Variants of a minibinder against a Campylobacter tetratricopeptide repeat protein

The target was a tetratricopeptide repeat protein from Campylobacter.

Target sequence: MNYKKLGLKAFSRGEFELAKLYFSLAYEKSGEEEILFLLELCQTALADREEAFMLFDFYNLSPKTQTAELFKILNSINEKIANEAASEPGAEDEIAVIAYADFMRAVGQRGFKDAFESIIFSSKIAISDKTEMIEFLENLIENGYYEMGLNYVESSAAAYAGDERFEALMQKIKNHENTTRK

Starting binder sequence: SSAEALREFILSLVKKKRIVKKVREALGLESEDEEAAVEEDDEEGKPVVIQIPKNPREYFKRQFKEFLRRQ

Here is the predicted structure of the unmutated complex.
């Protein structure tokens, strides 16, 4: 019985306790350090399912020759997360709604990136009309949040068809996709 | 070095993923499942909650694949 393969299949289905059992059995037999990483990934999944699946995809895509280096990098990320969590205890459990005008005032003072990242702890942005939405989407694109912006622009295309600012935004996104920014 | 480039790229993706998660929570958005987005509020004057990409996992997977291809 290949317990590692069974564990990988269980993990893919989101059965993290079962995956942890299979990986434990595989480690008992082989002692491979790779399996310790997979066990750690199961623990991550119990706290943050989306991050665990992202890291699982990185693991599956990585060449075997890079596996040991990948594990070192991913373990350092987990340590960094734990240190940051310990230094900022959870007074941020409540969600506040911030008016778009107040958010944009903060943008004017601190830049979009700093203002946007400061609200990710406990705030929602209330957007009242098309003009505010288009302006927000323009800022997302200008600050490098292209996939986020693209998805909203595509979802909004029918609602805003014919609007000159919206169409200019779509062209800006197309130009970005056609040229390498790197 | 190649190991440093890999490290910096992975760290940037994890940071972007955590920002996306925190923004979705701050904006009252649901998980990657669209089921939570089915509550319709068609009343005029209501604020529009900004939606984050519906499939962040595939987005980050594609970004990592492209980085590996360039190596």
């Amino acid at each position: 019985m290949n317990y590692k393969k069974l564990g990988l299949k269980a993990f893919s289905r989101g059965e993290f306790e079962l995956a942890k059992l299979y990986f434990s059995l595989a480690y008992e037999k082989s002692g491979e350090e790779e399996i310790l990483f997979l066990l750690e990934l199961c623990q991550t999944a119990l706290a943050d399912r989306e991050e665990a699946f992202m890291l699982f995809d990185f693991y599956n895509l990585s060449p075997k020759t890079q596996t040991a280096e990948l594990f070192k990098i991913l373990n350092s990320i987990n340590e960094k997360i734990a240190n940051e969590a310990a230094s900022e205890p959870g007074a941020e459990d409540e969600i506040a709604v911030i008016a778009y005008a107040d958010f944009m005032r903060a943008v004017g003072q601190r830049g979009f990136k700093d203002a946007f990242e400061s609200i990710i702890f406990s705030s929602k942005i209330a957007i009242s009309d098309k003009t505010e939405m288009i302006e927000f989407l323009e800022n997302l694109i200008e600050n490098g949040y292209y996939e986020m912006g693209l998805n909203y622009v595509e979802s909004s295309a029918a609602a805003y068809a014919g609007d000159e600012r919206f169409e200019a935004l779509m062209q800006k996104i197309k130009n970005h996709e056609n040229t390498t920014r790197k | 070095s190649s190991a440093e480039a890999l490290r910096e790229f992975i760290l940037s993706l994890v940071k972007k993923k955590r920002i996306v998660k925190k923004v979705r929570e701050a904006l009252g958005l649901e998980s990657e499942d669209e089921e939570a987005a089915v509550e319709e509020d068609d009343e005029e004057g209501k604020p529009v909650v900004i939606q984050i990409p519906k499939n962040p996992r595939e987005y980050f997977k594609r970004q990592f694949k492209e980085f590996l291809r360039r190596q």

All structures and binding effects described here were computed, not measured, and however plausible they remain predictions.

In round 1, the binder mutation K17R was predicted to stabilize the complex. Like the lysine before it, this arginine in helix 1 formed salt bridges with target D48 and E51 and lay against E50 and M54, so its own contacts did not explain the gain. The binder also shifted, bringing its L27, P47 and V48 into contact with target A99, K124 and F116, respectively. K17R was carried forward.

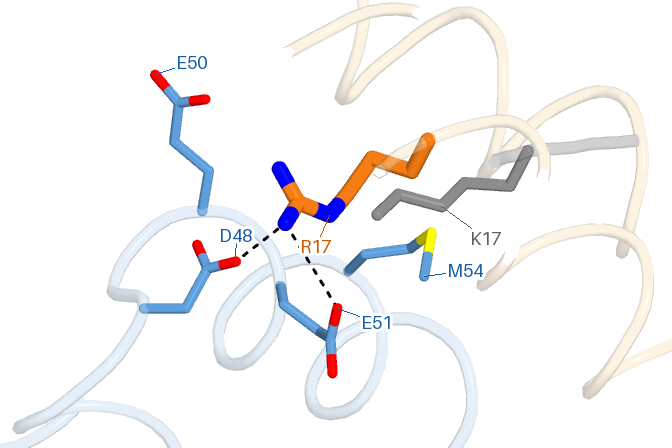
K17R beside target D48, E50, E51 and M54, with the old side chain in gray, the new one in orange and target residues in blue. Here and below, any dashes link polar atoms that lie close in one sampled model; the text counts only contacts that most of the models share.

Round 2 combined I50V and K61I, which ranked far worse than the best design so far. Binder I50, in strand 2, had touched target K124 and shared backbone hydrogen bonds with I125 and I127, whereas valine kept no lasting contact as the binder moved. In helix 2, I61 still met target D57 but lost L61. Disrupted strand pairing may have contributed, though neither mutation was tested alone. Both were dropped.

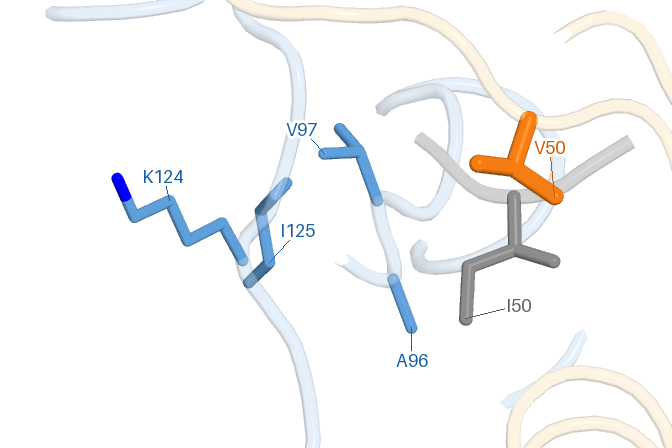
I50V with target A96, V97, K124 and I125.

In round 3, R7E and E39V together were computed to be highly favorable. In helix 1, glutamate stayed against target I73 and replaced a close approach of like charges with a salt bridge to K80. In strand 1, where E39 had made no stable contact, valine paired its backbone with target I125 and settled against M133, F136 and Y152, a largely nonpolar surface poorly suited to a carboxylate. The binder repositioned, and its strand 2 gave up some contacts. Both mutations were kept.

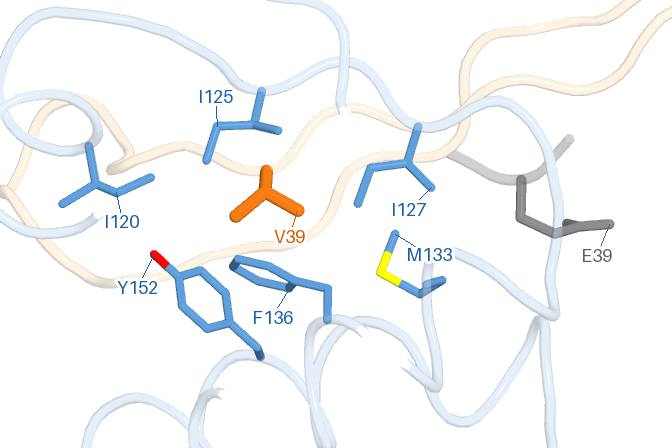
E39V with target I120, I125, I127, M133, F136 and Y152, the old binder overlaid on the new pose.

Round 4 introduced R17S, K61A, F64Y and K65Q, and the ranking was essentially unchanged. Binder S17 retained target M54 but lost the salt bridges to D48 and E51. In helix 2, A61 only grazed the target, Y64 added a hydrogen bond to target S62 while staying against F58 and L61, and Q65 preserved the contact with L61. These changes may have been minor or may have offset one another. None was retained.

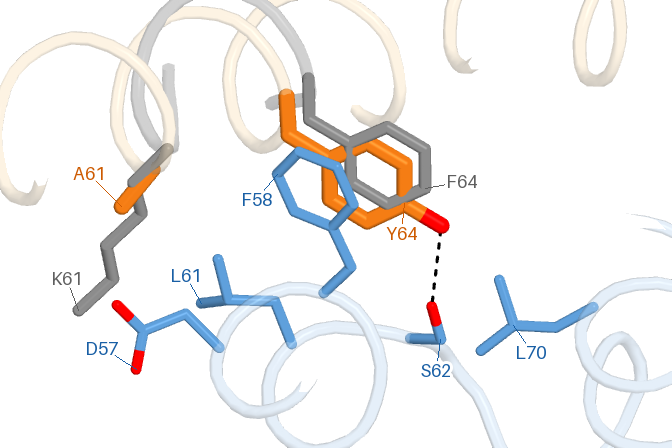
F64Y and K61A with target D57, F58, L61, S62 and L70.

A37G, in round 5, was predicted to destabilize the complex strongly. The alanine in binder strand 1 had hydrogen-bonded through its backbone to target I127. With glycine that pairing disappeared, the binder shifted, and helix 1 lost contacts with target V97, K124 and A126. Glycine can form the same backbone bonds, so its flexibility and low strand propensity were the likely cause. Alanine stayed.

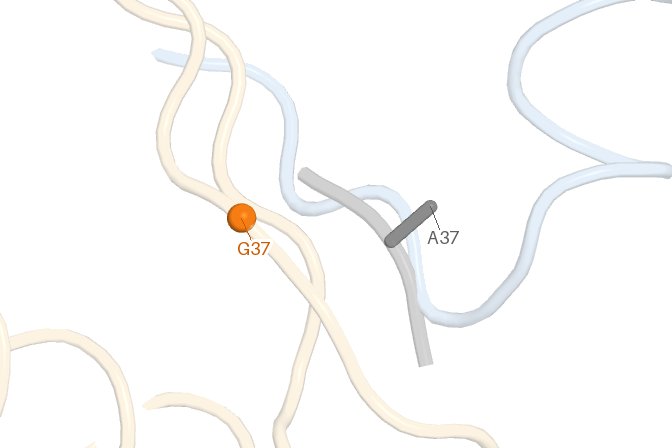
A37G, with the old binder overlaid on the new pose and no target residue near enough to draw.

Round 6 tested R17S alone, which ranked about level with the best design so far. The short, uncharged serine again touched target M54 without bridging to D48 or E51. Those salt bridges therefore seemed to add little in this background, as is common for ion pairs that compete with water. R17 was left in place.

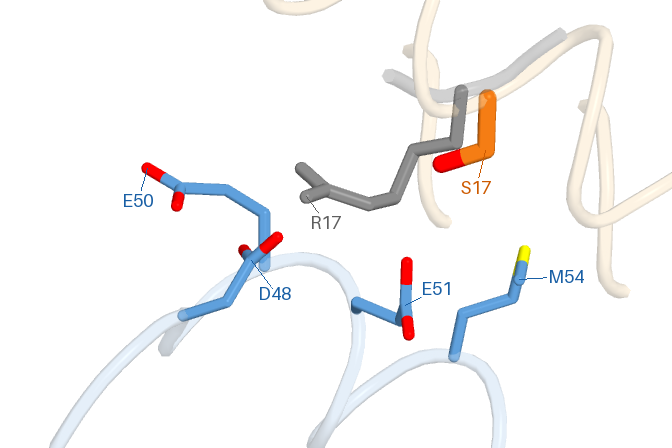
R17S with target D48, E50, E51 and M54.

In round 7, V14F was computed to be neutral. The valine in helix 1 had touched target M54 and I77, and the larger ring also reached E51, L55, F58 and I81. Meanwhile, binder R18 lost its salt bridge to target E51, which may have cancelled any benefit from the broader packing. The mutation was not adopted.

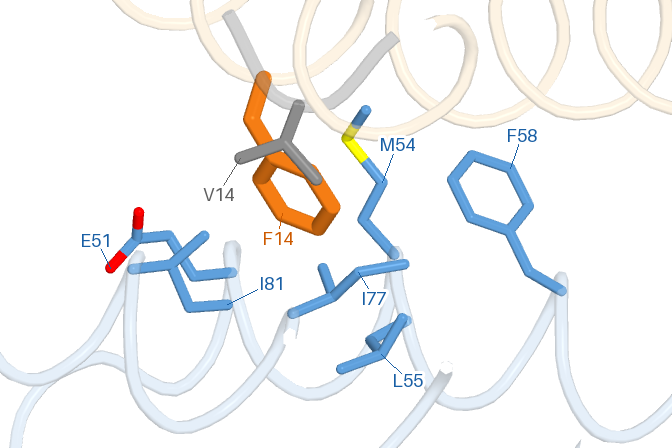
V14F with target E51, M54, L55, F58, I77 and I81.

Round 8 paired V39L with P47V, and the variant ranked worse. Binder L39 kept the backbone bond to target I125 and gained side-chain contact with I125 and I127, but lost M133. In strand 2, proline had rested against target M148, N151 and Y152, of which valine reached only M148. Binder Q51 also parted from target A159 and Y160. Either mutation could have loosened the fit of the strands, and both were discarded.

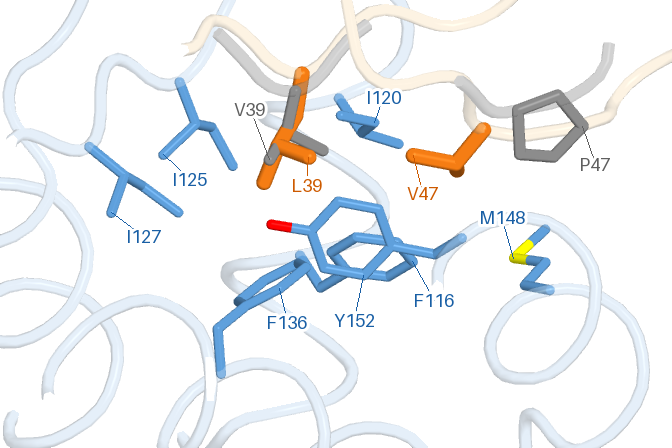
V39L and P47V with target F116, I120, I125, I127, F136, M148 and Y152.

The mutation in round 9, L13V, was computed to be unfavorable. This helix 1 position kept target F58 and added M54, but the binder moved, its V14, I19 and K22 lost contacts, and its E32 approached the like charge of target E50. The β-branched valine may have suited the helix less well than leucine. It was set aside.

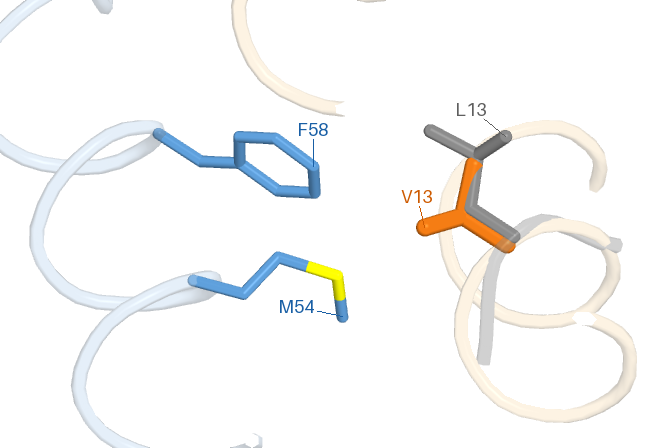
L13V with target M54 and F58, the old binder overlaid on the new pose.

In round 10, K21R had no appreciable effect on predicted stability. Lysine and arginine at this helix 1 position each formed a salt bridge with target D48, suggesting that either positive group would serve. The binder kept K21.

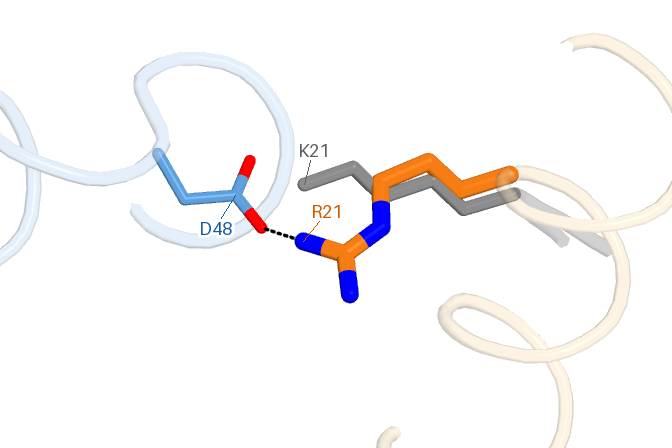
K21R with target D48.

R18E and R57K, made together in round 11, ranked far worse. Reversing the charge at binder position 18, in helix 1, removed a salt bridge to target E51 and placed a carboxylate near E84. In helix 2, R57 had lain against target F53 and bridged to D57, while the shorter lysine held neither. The binder shifted and its E7 separated from target K80. Poorer charge complementarity probably mattered, but the loss could not be assigned to either mutation. Both arginines stayed.

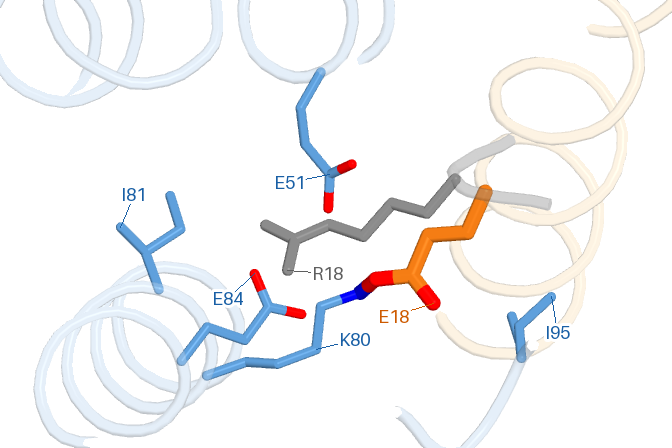
R18E with target E51, K80, I81, E84 and I95.

Round 12 examined E7A, which ranked much the same as the best design so far. Alanine gave up the salt bridge to target K80, kept I73 and added L74. The bridge thus appeared dispensable, and the gain in round 3 more likely came from removing the arginine, from E39V, or from both. E7 was retained.

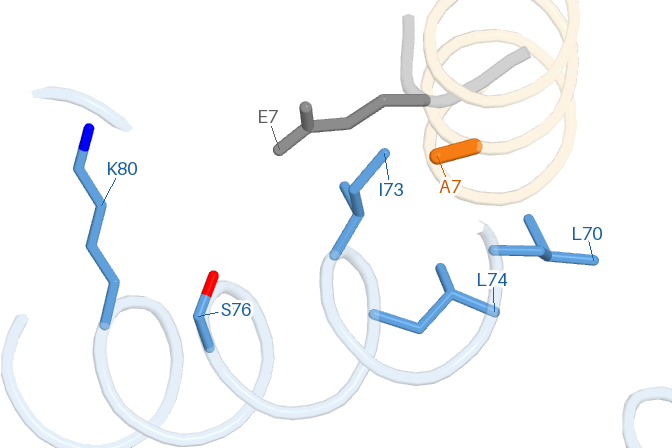
E7A with target L70, I73, L74, S76 and K80.

In round 13, E7A, L13A, V39P and V48F were predicted to destabilize the complex greatly. Binder A7 and A13 still touched target I73 and F58, respectively, but P39 lost all steady contact. Proline lacks an amide hydrogen, which plausibly prevented the usual pairing with target I125. In the rearranged complex, F48 of binder strand 2 took over that pairing and contacted target F116, I120, F136, M148 and Y152, whereas valine had only brushed Y152 and S155. This new packing did not rescue the set, which was dropped.

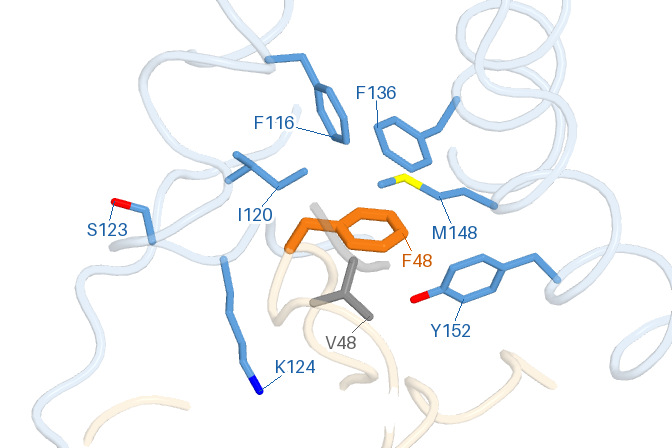
V48F with target F116, I120, S123, K124, F136, M148 and Y152, the old binder overlaid on the new pose.

Round 14 combined L13A, V39I, D41L and K61R, which ranked better. Binder A13 touched target M54 as well as F58. In strand 1, I39 kept the contacts of valine and added target I127, while L41 lay against target I120 and F121, nonpolar partners that aspartate had scarcely engaged. In helix 2, R61 turned a simple contact with target D57 into a salt bridge and reached L61. No single mutation could be credited, and all four were carried forward.

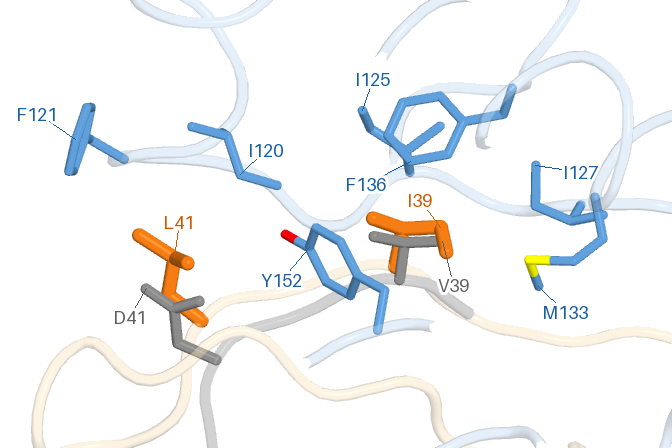
V39I and D41L with target I120, F121, I125, I127, M133, F136 and Y152.

In round 15, V48Q and F64L were computed to be neither favorable nor unfavorable. Binder Q48 replaced a marginal contact with a hydrogen bond to target S155. Binder L64 met target F58 and L61 as phenylalanine had, suggesting that the ring was not essential, although binder L68 lost its contact with L61. Neither mutation was kept.

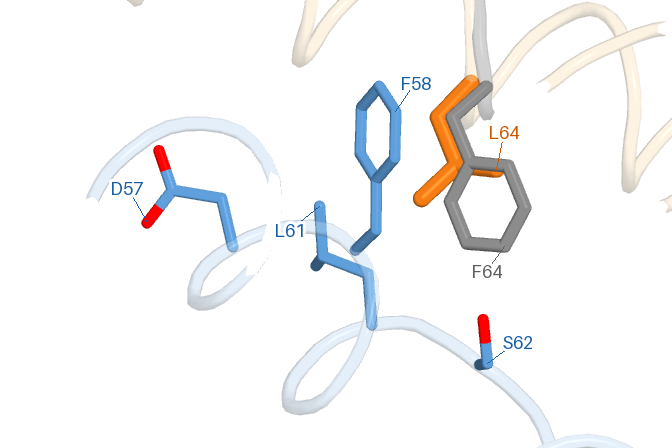
F64L with target D57, F58, L61 and S62.

The best design overall came from round 14. It carried R7E, L13A, K17R, E39I, D41L and K61R relative to the starting binder and ranked far better, with a confidently predicted interface.

Final binder sequence: SSAEALEEFILSAVKKRRIVKKVREALGLESEDEEAAVIELDEEGKPVVIQIPKNPREYFRRQFKEFLRRQ

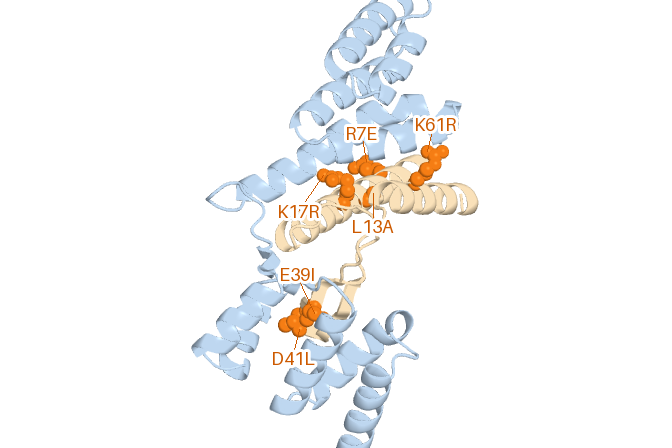
The final complex, with the target in pale blue, the binder in pale orange and side chains that differ from the start as orange spheres.

Taken together, the predictions favored a binder whose strand 1 paired with target I127 and I125 through positions 37 and 39. The better designs had alanine at 37, valine or isoleucine at 39 facing target M133, F136 and Y152, and proline at 47, with leucine at 41 in the best. The binder's helices covered target M54, F58, L61 and I77 with nonpolar residues at 10, 11, 13, 60 and 64, although extra bulk at 14 brought no predicted gain. The favored charge pattern placed arginine at binder 18, 57 and 61, opposite target E51 and D57, and glutamate or alanine at 7, near target K80, while the salt bridges from 17 appeared optional. The predictions argued against glycine at 37 and valine at 13 and, on the evidence of combined mutations only, against proline at 39, an acid at 18 and lysine at 57.